Target, a type II toxin-antitoxin system HicA family toxin: MPKLGPISLRVFIARMKKFGFAGPHQEGKHPYMVKETVTLTVPNPHDGEISQDLLIRLLRQAGITRAEWMNWEG

Starting antibody Fv (heavy chain H: and light chain L:, each numbered sequentially; target residues have no prefix): VH: QVQLVQSGAEVKKPGSSVKVSCKASGYTFSPNAISWVRQAPGQGLEYLGIIIIIVDKANYNEKFKGRVTITADKSTSTAYMELSSLRSEDTAVYYCARSTQDVSGSLVAMDVWGQGTMVTVSS VL: DVVMTQSPLSLPVTLGQPASISCRSSQSIPEDSPYSGLYWFQQRPGQSPRRLIYKFSNRDSGVPDRFSGSGSGTDFTLKISRVEAEDVGVYYCMQLRGSRMTFGQGTKLEIK

In silico complex, binder last:
């Protein structure tokens, strides 16, 4: 089975939009993306890449299952 | 201390509009949300809608879609609810309430409430 | 829309005795979704509502520990272990799913 891998911040943002998140919106130090009543702080990773561990946490916060994420082909 | 202070009571004719303000203080306004709830005399609570201030996006109870408009002004930390085409059954106390975000970004609803604004619709 | 049904609608209680208020939803309210929640509010006579319980069972700061929320799925309960005179008022459950919120009809708690 394919494993959840790290991704670039740019690809993460683009895919989150496909899951219905609006943004990013800048309102201070960190950008936000919003879907319905969920507000997700967009990370600023050191090398522009979101690690597997951070991605798992972000998907949980966003209410996106691993299966949903992995089945998105673009 | 966190406070929501609403505009004063209003008496309106059927067919007109009302705009109620809700001024927030004691916390950072824009990363949070403001919900609106009404209560007709002797009746229960009825949700009208919410504004997610950081993205300037309102969501409404479908019963009121088309008649209710919820907005916010970040520069004055004030939310507004406007209800149009008023009817006698719109007579109610209108409340604003703050909704916050937990550490994971999930909404936690209505922890602080305004004092309420009585709107009376009569001919 | 999700319909929230409270019972009883009127609840006379003797001081010092327990009280229990039921709230049933027409659809399941998932506990593991960041888009959902279940809440309890108290409205004392002449006052704005006050939140007691958020996200199913979490008690707000300043709310006495005699108040507790429990339940899952479609069946939820607010319990008061020992009713005090200050508990008189109307109690509402509320659900959140997505961006839609729905209150129950309210339960009026009175002292016998």
């Amino acid at each position: 089975m394919p494993k959840l891998g790290p991704i670039s911040l740019r690809v993460f943002i683009a895919r989150m939009k496909k899951f219905g998140f609006a943004g990013p919106h800048q309102e201070g130090k960190h950008p936000y993306m919003v879907k319905e009543t969920v507000t997700l702080t967009v990370p600023n990773p050191h090398d522009g890449e979101i690690s597997q561990d951070l991605l798992i946490r972000l998907l949980r916060q966003a209410g996106i299952t691993r299966a949903e994420w992995m089945n998105w082909e673009g | 201390q966190v406070q929501l202070v609403q505009s004063g009571a209003e008496v309106k004719k059927p067919g007109s509009s009302v705009k109620v303000s809700c001024k927030a203080s004691g916390y950072t306004f824009s990363p949070n949300a403001i919900s609106w709830v009404r209560q007709a005399p002797g009746q229960g609570l009825e949700y009208l809608g919410i504004i997610i201030i950081i993205v300037d996006k309102a969501n409404y109870n479908e019963k009121f879609k088309g008649r209710v408009t919820i907005t916010a002004d970040k520069s004055t930390s004030t939310a507004y609810m406007e209800l149009s085409s008023l009817r006698s059954e719109d007579t109610a106390v209108y409340y604003c309430a703050r909704s916050t975000q937990d550490v994971s970004g999930s909404l936690v609803a209505m922890d602080v409430w305004g004092q309420g604004t009585m709107v009376t619709v009569s001919s | 829309d999700v319909v929230m049904t409270q019972s009883p609608l009127s609840l006379p209680v003797t001081l010092g005795q327990p009280a229990s208020i039921s709230c049933r939803s027409s659809q399941s309210i998932p506990e593991d979704s960041p888009y959902s929640g279940l809440y309890w509010f108290q409205q004392r006579p002449g006052q704005s509502p006050r939140r007691l319980i958020y996200k199913f069972s979490n008690r707000d700061s300043g709310v006495p520990d005699r108040f507790s929320g429990s339940g899952s799925g479609t069946d939820f309960t607010l319990k008061i272990s020992r009713v005090e005179a200050e508990d008189v008022g109307v109690y509402y459950c509320m659900q959140l799913r997505g961006s839609r919120m729905t209150f129950g009809q309210g339960t009026k708690l009175e002292i016998k």

All structures and binding effects here are computed rather than measured, and they may be mistaken.

The first mutant is H:S104T+H:G105N, in CDR-H3. H:S104 rests against Q61, and H:G105 forms a backbone-to-backbone hydrogen bond with T39. The mutant is predicted to bind much more weakly than the start, which remains the baseline. No reliable pose emerges. The loop may lack room for larger side chains, but either change could be responsible.

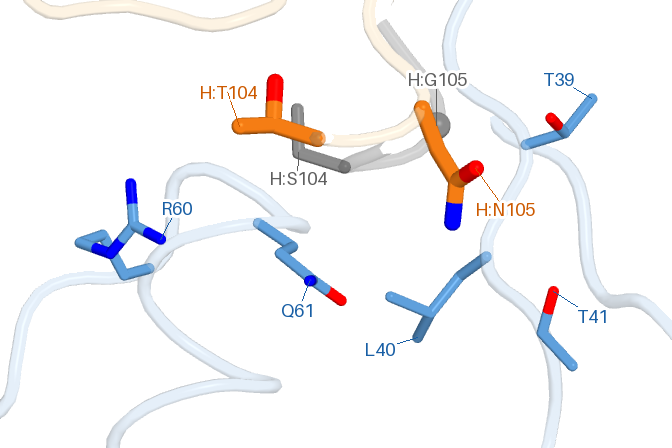
H:S104T+H:G105N near T39, R60 and Q61, with old side chains in gray, new ones in orange and target residues in blue. The close-ups each come from a single predicted structure, whose polar contacts are dashed; the discussion ignores those that don't recur across predictions.

H:S104T+L:Y35F pairs the same change beside Q61 with one in CDR-L1. L:Y35 lies against K35, E36, V38 and A62, and hydrogen-bonds to the A62 backbone. The pair is expected to hurt badly, and its placement is uncertain. Phenylalanine lacks the hydroxyl for that bond, a plausible cost that cannot be separated from the effect of H:S104T.

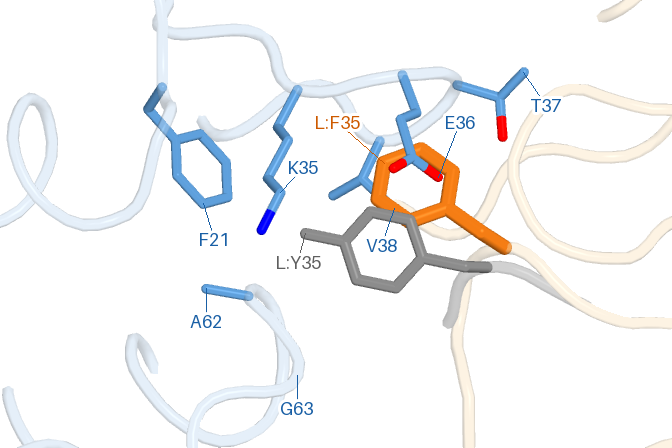
L:Y35F overlaid on the baseline pose, among K35, E36, V38 and A62.

L:Y35Q alone replaces the tyrosine that spans K35, E36, V38 and A62. It is far inferior by the score and yields no trustworthy complex. Glutamine can form hydrogen bonds, but probably cannot reproduce the ring's broad packing or its reach.

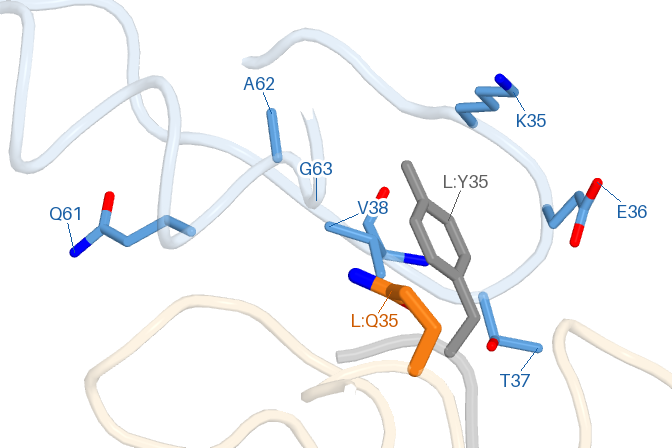
L:Y35Q set on the baseline pose, beside K35, E36, V38 and A62.

H:P31I+H:Q101H alters a CDR-H1 proline with no lasting target contact and a CDR-H3 glutamine that only grazes T37 and T39. This mutant is predicted to bind more tightly and becomes the baseline. H:I31 meets E27 and Y32, while H:I54 loses its E27 contact. H:H101 sits against T39 and hydrogen-bonds to both T39 and the T37 backbone. Added packing and well-matched polar partners could each contribute.

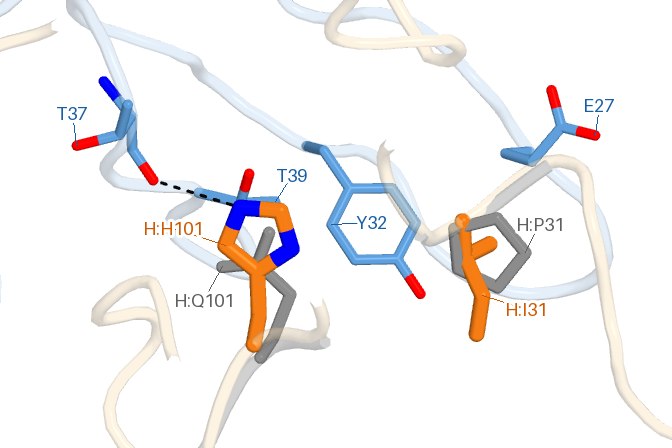
H:P31I+H:Q101H with E27, Y32, T37 and T39.

H:S104G removes the side chain that leans on Q61. The change is expected to help and is carried forward. Glycine only brushes T39 and Q61, and elsewhere H:I54 gains contact with H25. The local contacts do not explain the gain, though a smaller, more flexible residue may let the loop settle better.

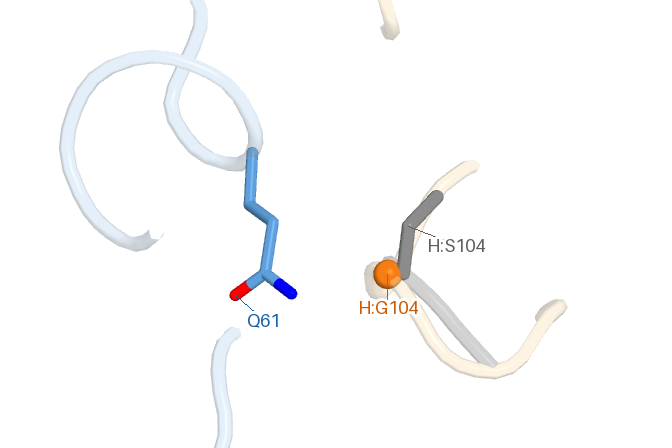
H:S104G beside Q61.

L:Y35F+L:S99G changes the tyrosine bonded to A62 and a CDR-L3 serine in faint contact with E36 and T37. Predicted binding is much weaker, with no dependable pose. Loss of the tyrosine hydroxyl is again a suspect, although the glycine could also unsettle CDR-L3.

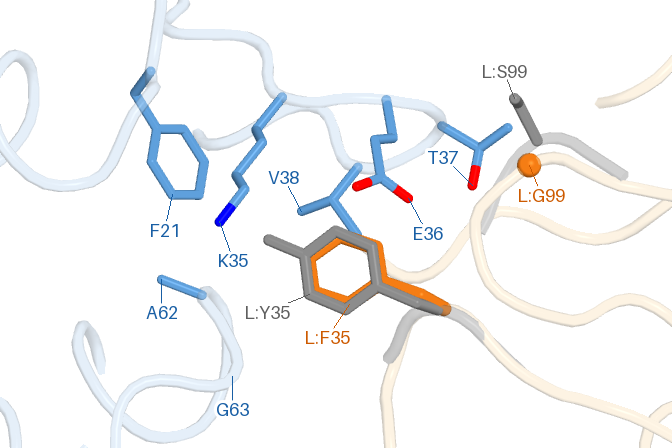
L:Y35F+L:S99G superimposed on the baseline pose, near E36, T37, V38 and A62.

H:L107Y+L:G98N alters two neighbours of T37: H:L107 in CDR-H3 presses against it, and L:G98 in CDR-L3 offers it a backbone hydrogen bond. By the score, the mutant is far inferior. Its contacts cannot be assigned with confidence, but crowding around T37 is one possible cause.

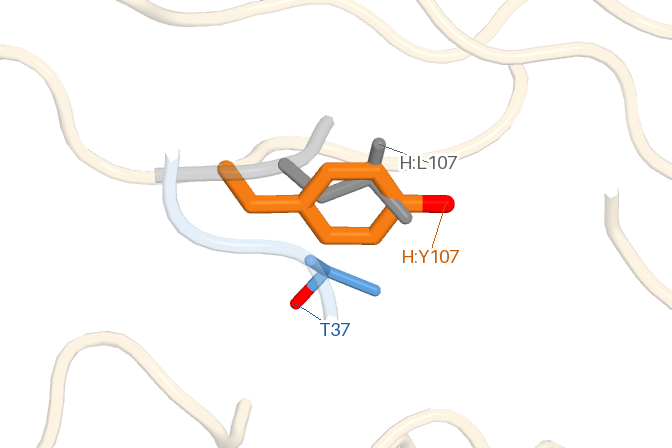
H:L107Y next to T37.

L:Y35R puts arginine in place of the ring lying on K35, E36, V38 and A62. It is expected to hurt severely, and the antibody finds no convincing position. As with glutamine, a flexible polar chain seems a poor substitute for tyrosine, even with the acidic E36 nearby.

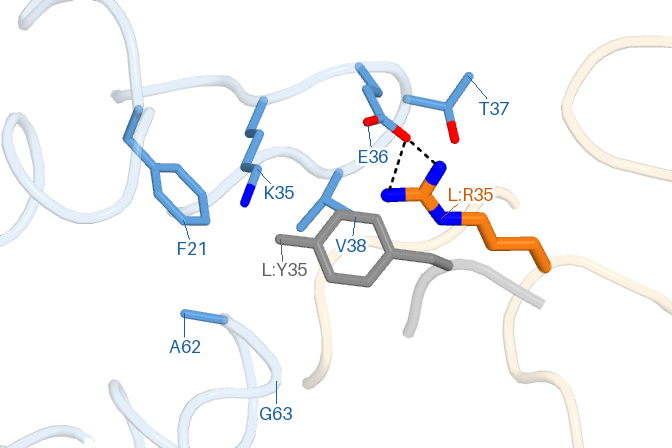
L:Y35R among F21, K35, E36, V38 and A62.

H:I54Y changes the CDR-H2 isoleucine that touches the strand residues H25 and Y32. The mutant is predicted to bind far more weakly. Without a reliable structure the reason is tentative: a long aromatic side chain may not fit where a compact, branched one does.

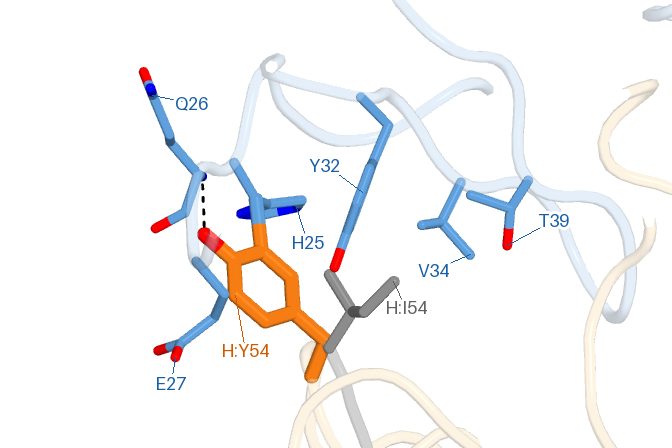
H:I54Y with H25, E27, Y32 and V34.

H:L107I+L:P34A swaps the leucine on T37 for its isomer and replaces a CDR-L1 proline that contacts V38, Q61 and G63. The result is greatly inferior by the score, and the binding mode is unresolved. Alanine may lose the proline's packing and rigidity, while isoleucine's branching near the backbone may fit T37 poorly.

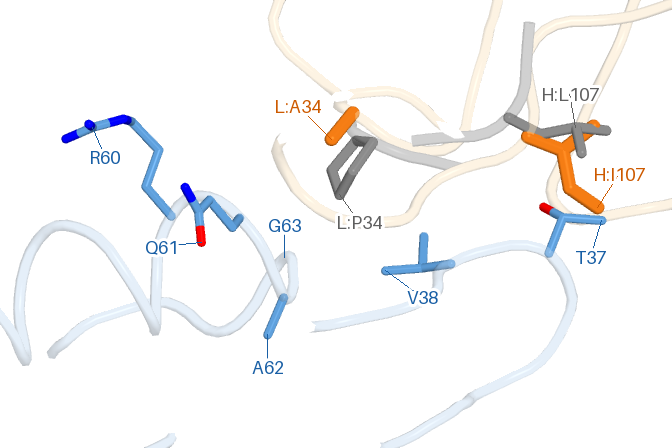
H:L107I+L:P34A mapped onto the baseline pose, with T37, V38, Q61 and G63.

In H:I54Q+H:L107F, the outgoing isoleucine touches H25 and Y32, and the leucine touches T37. Together the changes are expected to hurt a great deal. No credible pose is available. Both remove a branched aliphatic side chain, so a poorer shape match at either site could account for the loss.

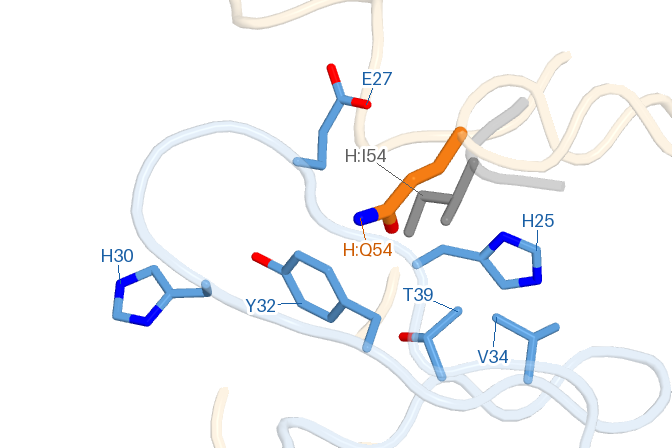
H:I54Q placed on the baseline pose, near H25, E27 and Y32.

H:S30G+H:I31P+H:D56G comes next. H:S30 contacts and hydrogen-bonds to E27, H:I31 touches E27 and Y32, and H:D56 has no persistent target partner. Predicted binding is about the same, so the baseline stands. H:G30 scarcely reaches E27, but H:P31 touches it and H:I54 regains it, perhaps in compensation. This hints that H:Q101H matters more than H:P31I in the earlier pair, though neither is tested alone.

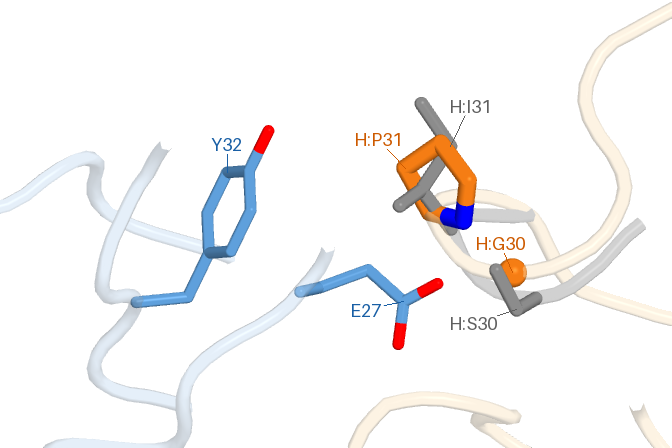
H:S30G+H:I31P beside E27 and Y32.

H:V55I+H:L107K+L:P34A changes the CDR-H2 valine at the H25 and V34 patch, the leucine on T37, and the proline on V38, Q61 and G63. The mutant is predicted to bind much more weakly and cannot be placed reliably. It shares L:P34A and the loss of H:L107 with an earlier unfavorable mutant, so disturbed packing there is plausible, but no single cause is isolated.

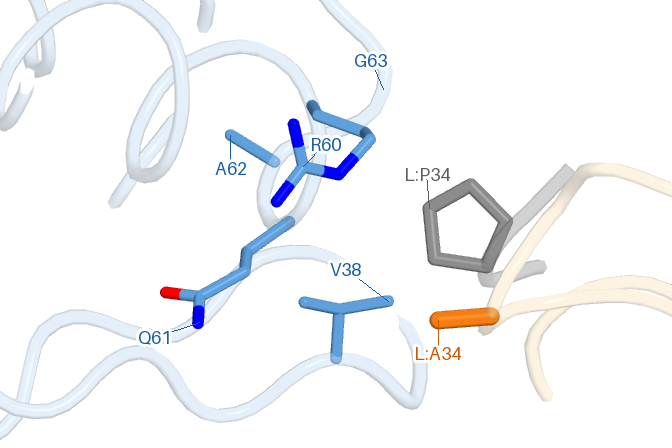
L:P34A overlaid on the baseline pose, with V38, Q61 and G63.

H:V55S+H:G105K replaces the valine against H25 and V34 and the glycine paired with the T39 backbone. It proves far inferior by the score. H:S55 keeps both neighbours, while H:K105 retains the backbone bond, lies along T39 and L40, and hydrogen-bonds to T41. H:I54 picks up E27, and L:P34 loses Q61. These contacts do not readily explain so large a drop; serine's smaller nonpolar surface or strain from replacing glycine may be involved.

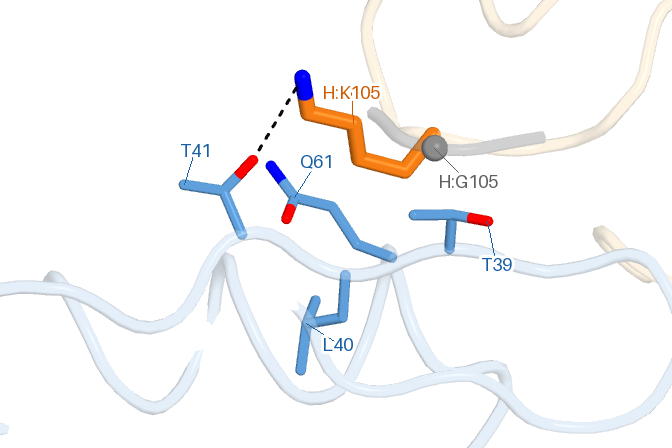
H:G105K with T39, L40, T41 and Q61.

L:P34Y+L:G98M+L:S99K enlarges the proline on V38, Q61 and G63, the glycine bonded to T37, and the serine skimming E36 and T37. The combination is expected to hurt heavily and leaves the pose undetermined. The added bulk may be more than these light-chain loops can accommodate against the target.

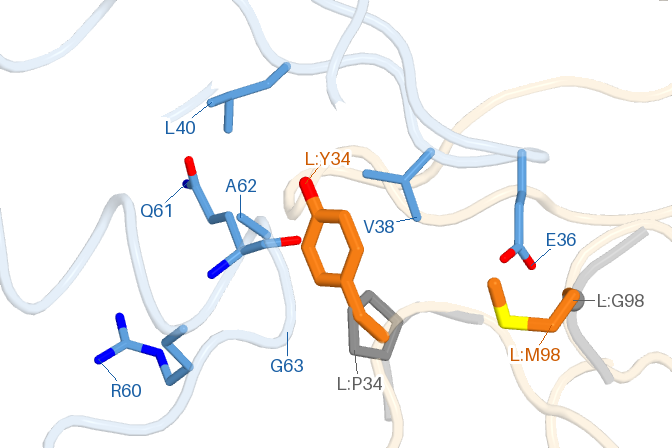
L:P34Y+L:G98M set on the baseline pose, near E36, V38, Q61 and G63.

L:I29V+L:G98K+L:M101F changes the glycine bonded to T37 and two residues, in CDR-L1 and CDR-L3, with no stable target contact. The mutant is superior by the score and becomes the baseline. L:K98 only grazes E36, without the T37 bond, and H:I52 also loses T37. L:V29 and L:F101 make no consistent contact. The contacts leave the gain unexplained, although better packing within the light chain is possible.

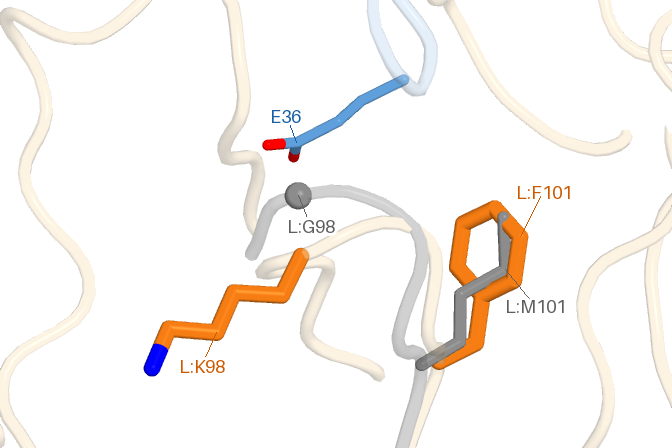
L:G98K+L:M101F with E36.

The best design carries H:P31I+H:Q101H+H:S104G+L:I29V+L:G98K+L:M101F. It has a confidently modelled interface and is predicted to bind far more tightly than the start.

Its sequence: VH: QVQLVQSGAEVKKPGSSVKVSCKASGYTFSINAISWVRQAPGQGLEYLGIIIIIVDKANYNEKFKGRVTITADKSTSTAYMELSSLRSEDTAVYYCARSTHDVGGSLVAMDVWGQGTMVTVSS VL: DVVMTQSPLSLPVTLGQPASISCRSSQSVPEDSPYSGLYWFQQRPGQSPRRLIYKFSNRDSGVPDRFSGSGSGTDFTLKISRVEAEDVGVYYCMQLRKSRFTFGQGTKLEIK

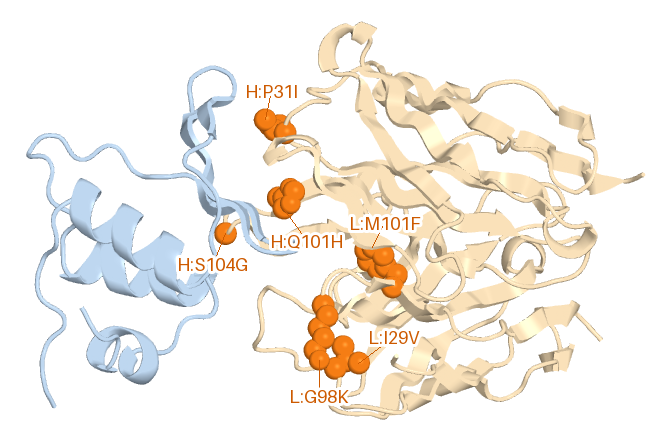
The whole final complex, with the target in pale blue, the binder in pale orange and side chains that differ from the start as orange spheres.

The predictions favor a binder that fits closely around the target's K35 to T39 stretch. The clearest preference is for tyrosine at L:35, whose ring covers K35, E36 and V38 while its hydroxyl can reach the A62 backbone. Beside it, L:P34 supplies compact packing on V38, Q61 and G63. In CDR-H3, the favored arrangement has glycine at H:104, H:H101 hydrogen-bonding to T37 and T39, H:G105 pairing with the T39 backbone, and H:L107 against T37.

On the H25, Y32 and V34 surface, the models favor modest aliphatic side chains, as in H:I54 and H:V55. Nearby E27 forms a salt bridge with the framework residue H:K74 and contacts H:S30 and H:I31, which appear more tolerant of change. L:98 can also accept lysine, at least with its accompanying changes.

The changes most clearly disfavored are glutamine or arginine at L:35 and tyrosine at H:54. H:S104T, L:Y35F and replacements of L:P34, H:V55, H:G105 or H:L107 also look risky, though they are seen only in combinations. Extra contacts alone do not ensure tighter predicted binding.